# Nanobody substitutions against a chagasin domain protein

The target is a proteinase inhibitor I42 chagasin domain-containing protein from a marine sediment metagenome.

Target sequence: MDDFRKEQQHISQEVEVAVDGSLTLTMYSNPTEGRQWSEAQISDQTVLQQTDHKLVMPKPERPPPPGTAGQEVWTFKALKEGMSTISMEYIHTYTWEGKEPMRTFVLTVTVK

Starting nanobody, numbered sequentially along the chain: EVQLVESGGGLVQAGGSLRLSCVASGISLDDFAIAWYRQPPGNERDWVATILYEDPYYADSVKGRFTVSRDNAKNTLYLQMNSLEPEDTATYYCWDFGRRIWGQGTLVTVSS

Predicted complex (target, then binder):
Amino acid sequence: MDDFRKEQQHISQEVEVAVDGSLTLTMYSNPTEGRQWSEAQISDQTVLQQTDHKLVMPKPERPPPPGTAGQEVWTFKALKEGMSTISMEYIHTYTWEGKEPMRTFVLTVTVK
Amino acid sequence: EVQLVESGGGLVQAGGSLRLSCVASGISLDDFAIAWYRQPPGNERDWVATILYEDPYYADSVKGRFTVSRDNAKNTLYLQMNSLEPEDTATYYCWDFGRRIWGQGTLVTVSS
């Protein structure tokens, strides 16, 4: 008997950014499979501010094959010295038991 | 400003058909990945279908029964739902992946 519940993948990374600097986060995203990243959660918005979040898909001069991935791109501005985390989840929103989210991502940002 | 407005929901008997509309304002639909999602009562939103440029993609549970299409002249996305089943009962939403906006939803109730 197979248990189809798998361990959730957790990815943690760390980065340093100068005050008044910018940070760009680019993540694989595939709307043709009904998947998307959640809104970013910022632990200290006095230190770090989200300025943009968009989906970037390949140019459509020929239709991409099914399952063609795009990228979700976030942009952040470092406001003052300190630390903040950015976290988000890659969601596959089936209602069957045992599986959500598919992935989690946490970025620890140190602003100096 | 960008808005998505769904319409066409209602009460229908099992085996019946219904066509939903999603009218966009402030954007052109032909430039985006636009999707239908649905939220069954007491459950989370589930992906139904995505149209990316001119290519449709479907969740397995609706393949062969639902058809997503677009009318660029009316800036409108459609969901044709045939062979409806009670488990299709949900509030149906449009989602614009590029702008990350939802419509208000339209309720579909399928009775046995």
């Amino acid at each position: 008997m197979d248990d189809f519940r798998k361990e959730q993948q957790h990815i943690s990374q760390e980065v340093e950014v100068a005050v008044d600097g910018s940070l760009t986060l680019t993540m694989y995203s595939n709307p043709t499979e009904g998947r998307q990243w959640s809104e970013a959660q910022i632990s200290d918005q006095t230190v770090l501010q989200q300025t943009d979040h968009k989906l970037v898909m390949p140019k459509p001069e020929r239709p991409p094959p099914p399952g063609t991935a795009g990228q979700e791109v976030w942009t952040f501005k470092a406001l003052k010295e300190g630390m903040s985390t950015i976290s988000m989840e890659y969601i596959h929103t089936y209602t069957w038991e045992g599986k959500e989210p598919m992935r989690t991502f946490v970025l620890t940002v140190t602003v100096k | 400003e960008v808005q998505l407005v769904e319409s066409g929901g209602g009460l229908v008997q099992a085996g019946g058909s219904l066509r939903l509309s999603c009218v966009a304002s402030g954007i052109s639909l032909d430039d985006f990945a636009i999707a239908w999602y649905r939220q069954p009562p007491g459950n989370e939103r589930d992906w139904v279908a995505t149209i990316l440029y001119e290519d449709p993609y479907y969740a397995d549970s609706v393949k062969g029964r639902f058809t997503v299409s677009r009318d660029n002249a009316k800036n409108t996305l459609y969901l044709q739902m045939n062979s409806l089943e009670p488990e299709d009962t949900a509030t149906y939403y449009c989602w614009d992946f590029g702008r990350r906006i939802w419509g208000q939803g339209t309720l579909v109730t399928v009775s046995s």

All structures and effects described here come from a structural model and remain predictions that no experiment has checked.

## The CDR loops

Q: In round 1, what do W95S and G98Y do in the nanobody's CDR3?

A: Together they are expected to reduce affinity. One substitution removes a large ring and the other adds a ring in place of a flexible glycine. The model cannot place either design on the target reliably, so contacts offer no explanation. The starting design remains the running best.

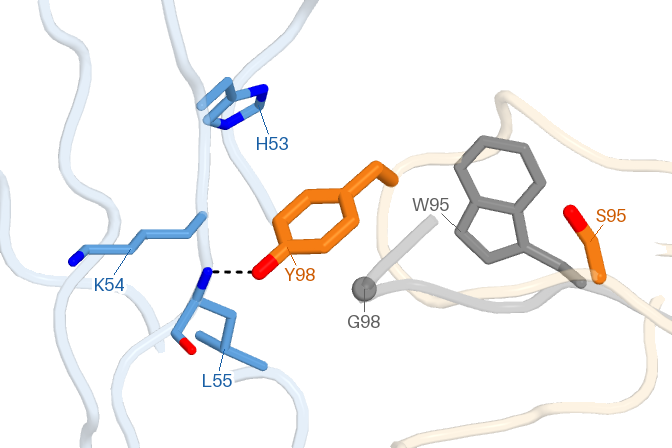
G98Y and W95S near target His53, Lys54 and Leu55, with the old binder laid onto the new pose; in close-ups, old side chains are gray, new ones orange and target residues blue. Throughout, dashed lines are the polar contacts of just the one model drawn; the text goes by what most predictions agree on, which may be fewer bonds.

Q: Round 2 pairs L52Y in CDR2 with R100K in CDR3. What follows?

A: Predicted binding is about the same. Tyrosine brings an aromatic ring and lysine preserves the positive charge, but the nanobody's placement stays uncertain. Neither substitution is kept.

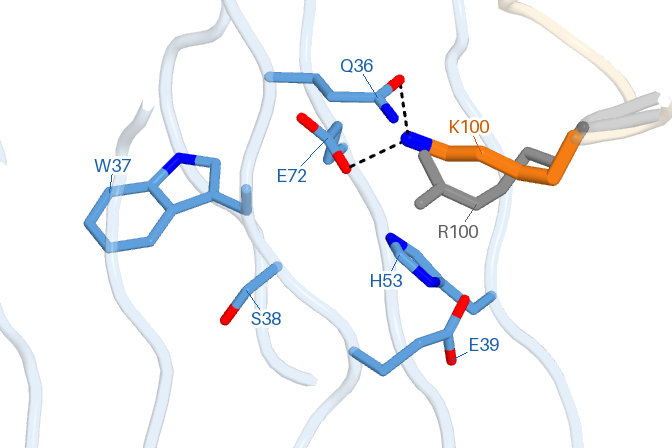
R100K with target Gln36, Trp37, Ser38, Glu39, His53 and Glu72.

Q: How does F97W, in CDR3, fare in round 3?

A: It is predicted to impair binding. Tryptophan is bulkier than phenylalanine, though without a dependable model of the complex, crowding is only a guess. Phe97 stays.

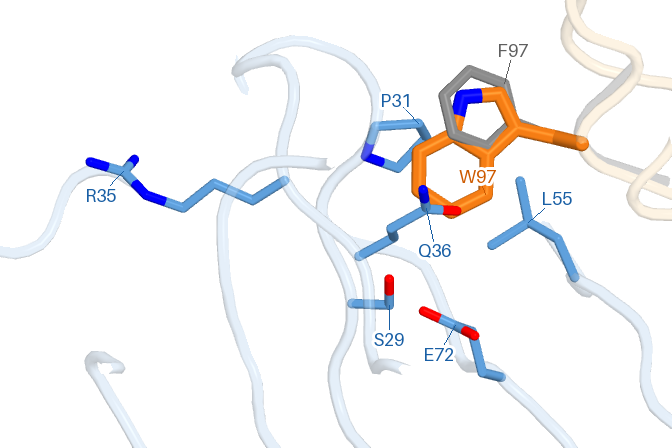
F97W with target Pro31, Arg35, Gln36 and Leu55.

Q: What happens when round 4 makes A33W in CDR1?

A: Predicted binding is weaker. A methyl group gives way to the largest side chain, and there is still no trustworthy interface to show why that matters. The substitution is dropped.

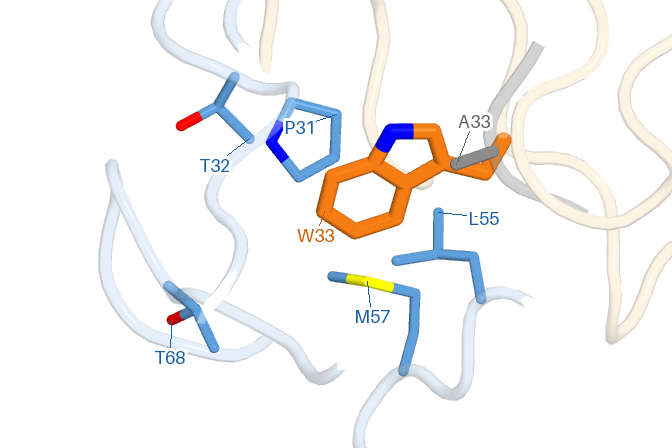
A33W with target Pro31, Thr32, Leu55, Met57 and Thr68.

Q: Round 5 tries D55L in CDR2. What is the effect?

A: Expected affinity hardly moves. Exchanging a negative charge for a hydrophobic side chain leaves the binding arrangement unresolved, and the starting design is still the running best.

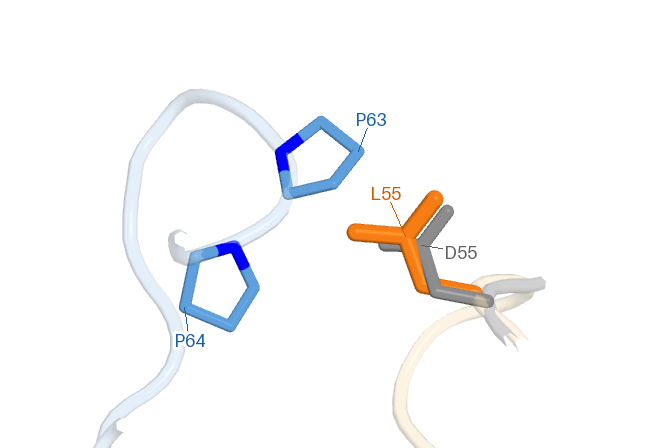
D55L with target Pro63 and Pro64.

Q: And W95Y, in CDR3, in round 6?

A: This is predicted to improve binding. With Trp95 the nanobody has no settled position, whereas Tyr95 lies against target Gln36 and hydrogen bonds to it in a credible complex. A smaller ring tipped with a hydroxyl probably suits the glutamine, offering its amide both a flat surface and a polar partner. W95Y enters the running best.

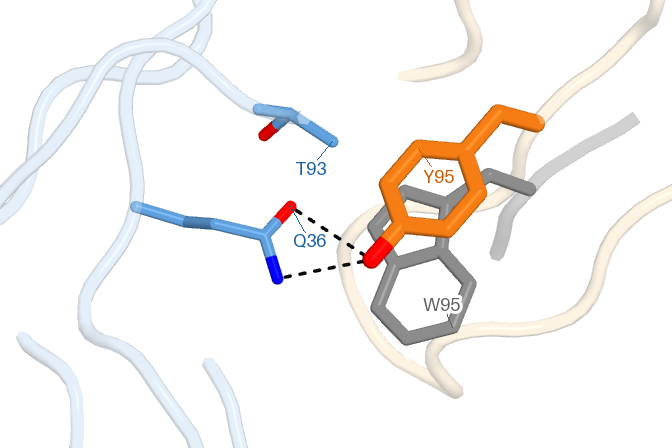
W95Y with target Gln36 and Thr93.

## CDR2 and CDR3 at the target's loops

Q: What does Y53G do to CDR2 in round 7?

A: It is expected to reduce affinity. The nanobody's Tyr53 rests on target Pro60 and hydrogen bonds to the backbone of target Pro58. Glycine has no side chain for either job, and the model becomes unsure where the nanobody sits. Aromatic rings stack well on proline, so losing that support, perhaps along with some loop rigidity, is a plausible cause. Tyr53 is retained.

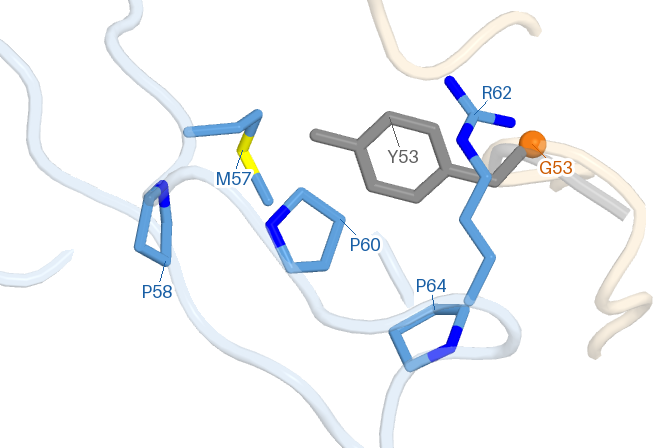
Y53G with target Met57, Pro58, Pro60, Arg62 and Pro64, the variant laid onto the earlier design's pose.

Q: Round 8 combines Y95P and R100D in CDR3. How does the design respond?

A: Predicted binding is much weaker. In the running best, Arg100 forms salt bridges with target Glu39 and Glu72, hydrogen bonds to the backbone of target Trp37, and leans on target Gln36 and His53. Aspartate would bring a negative charge to that acidic patch, while proline cannot reproduce the hydrogen bond from Tyr95 to target Gln36. Either could explain why the variant has no reliable placement. Both are discarded.

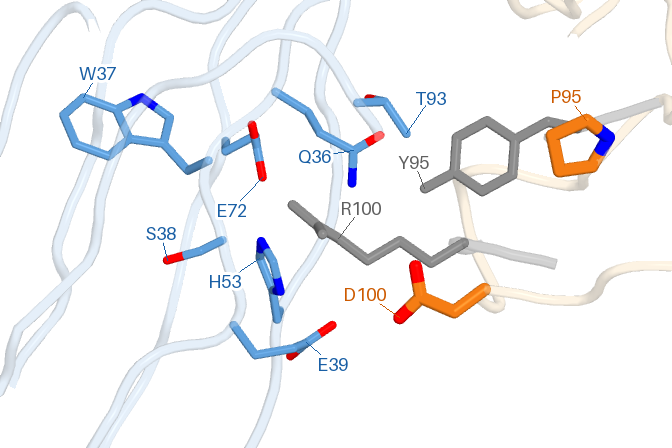
R100D and Y95P with target Gln36, Trp37, Glu39, His53 and Glu72, the variant laid onto the earlier design's pose.

Q: What comes of Y95W with F97I, again in CDR3, in round 9?

A: The pair is predicted to diminish binding sharply. Beforehand, Tyr95 engages target Gln36 and Phe97 covers target Pro31, Gly34 and Gln36; afterwards, the complex is no longer well defined. Returning to Trp95 undoes round 6 and probably accounts for at least part of the loss. Branched isoleucine may also fit this surface less well than a flat ring, but its share is unknown. The running best stands.

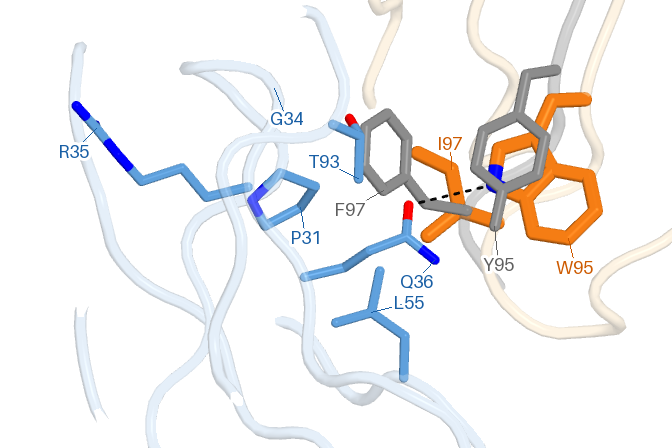
F97I and Y95W with target Pro31, Gly34, Gln36 and Thr93.

Q: Round 10 makes D55L in CDR2, now with Tyr95 present. What happens?

A: Predicted binding is essentially unchanged. The nanobody's Asp55 touches target Pro63, and leucine reaches Pro64 as well. Extra hydrophobic contact with this proline-rich loop apparently brings no net benefit, so Asp55 stays.

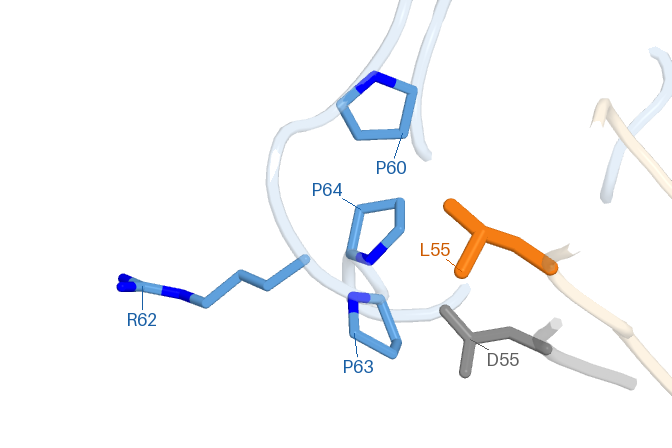
D55L with target Pro60, Arg62, Pro63 and Pro64.

## Around target Leu55 and Met57

Q: In round 11, what do L29D and F32M do in CDR1?

A: They are expected to enhance affinity. The nanobody's Phe32 only grazes target Leu55, while Met32 settles against it, perhaps because a flexible hydrophobic chain adapts more easily than a ring. Nanobody position 29 makes no lasting target contact as leucine or aspartate, so any effect there is probably indirect. The credit cannot be divided, and both join the running best.

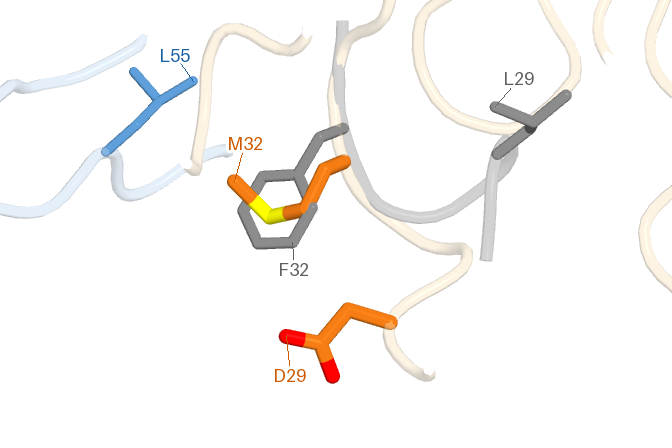
F32M and L29D with target Leu55.

Q: Round 12 brings A33L in CDR1 and L52F in CDR2. What is the result?

A: Predicted binding is stronger. The nanobody's Ala33 touches target Pro31, and Leu33 extends that contact to target Met57. Its Leu52 meets target Thr32 and Met57, whereas Phe52 lies against Met57, Pro60 and Thr68. Elsewhere, nanobody Tyr57 gains a hydrogen bond to the backbone of target Pro65 and a contact with Gly67, while nanobody Thr50 loses its packing against target Pro31.

The two larger hydrophobic side chains seem to enclose target Met57 more fully, though neither is tested alone. Both are carried forward.

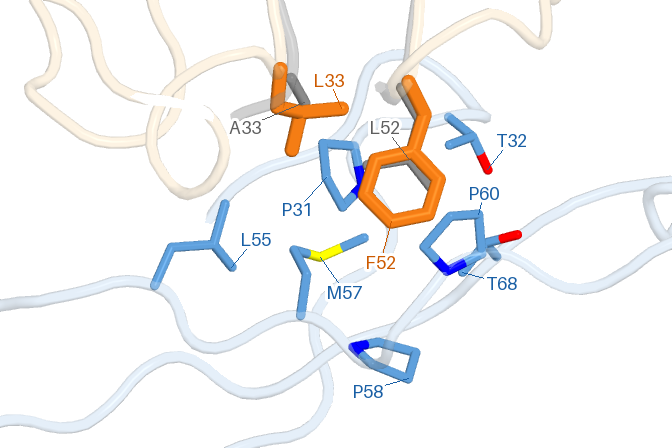
L52F and A33L with target Pro31, Thr32, Met57, Pro60 and Thr68.

Q: How do L33Y and F52V, at the same positions, compare in round 13?

A: They are predicted to impair binding severely. The contacts of Leu33 and Phe52 around target Met57 give way to an uncertain placement. Tyrosine may be too large at position 33, which would agree with the tryptophan result in round 4, and valine may be too short to reach target Pro60 and Thr68. Leu33 and Phe52 remain.

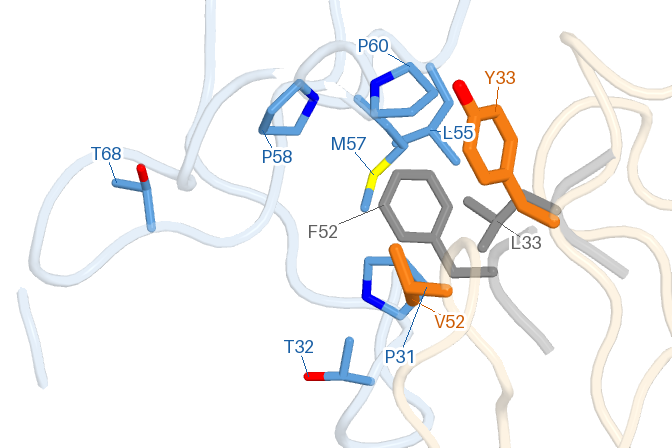
F52V and L33Y with target Pro31, Leu55, Met57, Pro60 and Thr68.

Q: What does G98K, in CDR3, do in round 14?

A: It is predicted to boost binding. Gly98 just brushes target Leu55, and Lys98 brushes both Leu55 and Met57. Such faint contacts do not really explain the gain, and no salt bridge appears for the lysine. Replacing glycine might steady the loop, although tyrosine here, paired with W95S, brought no gain in round 1. G98K becomes part of the running best.

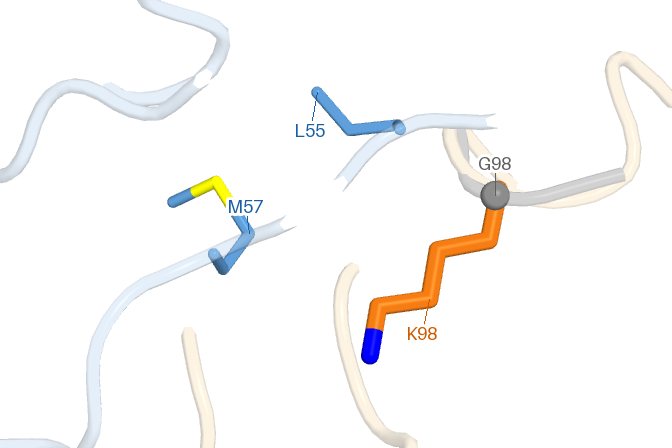
G98K with target Leu55 and Met57.

Q: Round 15 tries L33V in CDR1 with F52S in CDR2. How does it fare?

A: The pair is expected to reduce affinity. Leu33 by now touches target Pro31, Leu55 and Met57, and the shorter valine loses Met57. Serine gives up the contacts of Phe52 with target Pro60 and Thr68 and only skims Thr32 and Met57.

Elsewhere, nanobody Tyr37 gains a hydrogen bond to target Thr93, Tyr95 comes against that same threonine, and Tyr53 meets target Lys59, while nanobody Tyr57 loses target Pro66. The additions apparently fail to make up for thinner cover over target Met57. Neither substitution is kept.

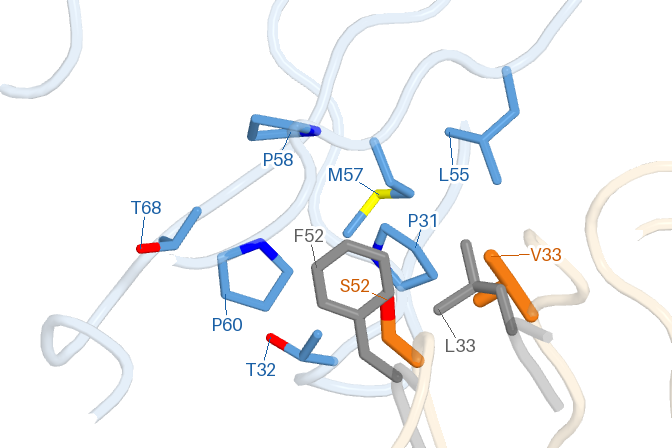
L33V and F52S with target Pro31, Thr32, Leu55, Met57, Pro60 and Thr68.

Q: What about F52W in CDR2 with Y95N in CDR3, in round 16?

A: Predicted binding is far weaker. Phe52 had fitted against target Met57, Pro60 and Thr68, and Tyr95 against target Gln36, but the variant cannot be positioned with confidence. Tryptophan may overfill the first site, and asparagine, though able to hydrogen bond, lacks tyrosine's reach and ring. Either could be responsible, and the running best is unchanged.

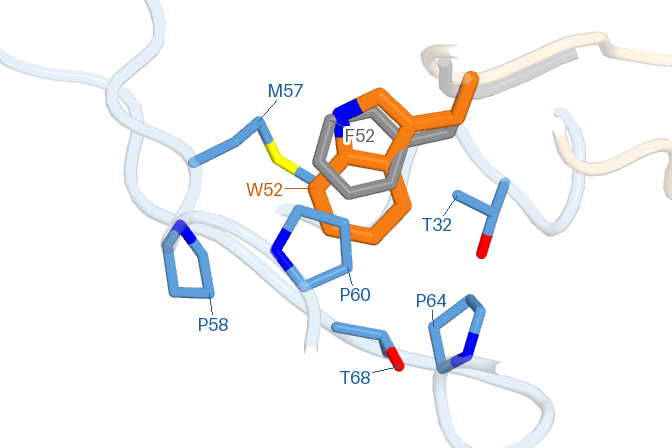
F52W with target Thr32, Met57, Pro58, Pro60, Pro64 and Thr68.

## The whole interface

Q: Which design is best overall?

A: It is the one from round 14, carrying L29D, F32M, A33L, L52F, W95Y and G98K. Its predicted binding is much stronger than that of the starting nanobody, and the model is moderately confident of its interface.

Final sequence: EVQLVESGGGLVQAGGSLRLSCVASGISDDDMLIAWYRQPPGNERDWVATIFYEDPYYADSVKGRFTVSRDNAKNTLYLQMNSLEPEDTATYYCYDFKRRIWGQGTLVTVSS

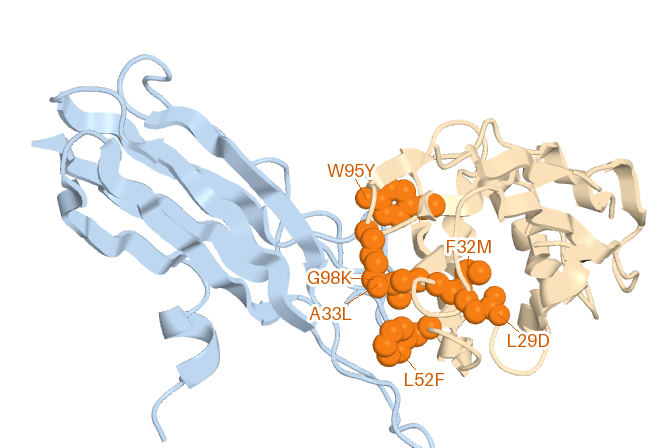
The whole final complex, with the target pale blue, the binder pale orange and the side chains that differ from the start as orange spheres.

Q: What does this target want from a binder?

A: In CDR3, the predictions favor Tyr95 hydrogen bonding to target Gln36, Phe97 lying over target Pro31, Gly34 and Gln36, and positively charged Arg100 facing target Glu39 and Glu72. They also prefer lysine to glycine at position 98, for reasons that remain unclear.

Around target Met57, they favor hydrophobic side chains of intermediate size, Leu33 and Phe52, with the nanobody's Tyr53 against target Pro60. Asp29 and Met32 are favored as a pair, though neither is a main contact in the final model.

Several positions that were never varied complete the modelled interface. Nanobody Tyr57 lies along target Thr32, Pro66 and Gly67, hydrogen bonding to Thr68 and the Pro65 backbone. Nanobody Tyr37, Trp47 and Thr50 hold the target loop from Pro31 to Gly34. The nanobody's Asp55 forms a salt bridge with target Arg62 in the final model, although leucine did about as well in earlier designs.

The predictions argue against glycine at nanobody position 53 and tryptophan at 33, 95 or 97. With less certainty, because these substitutions came in pairs, they also disfavor a negative charge at 100, small side chains at 95, and moving 33 and 52 to much larger or smaller residues.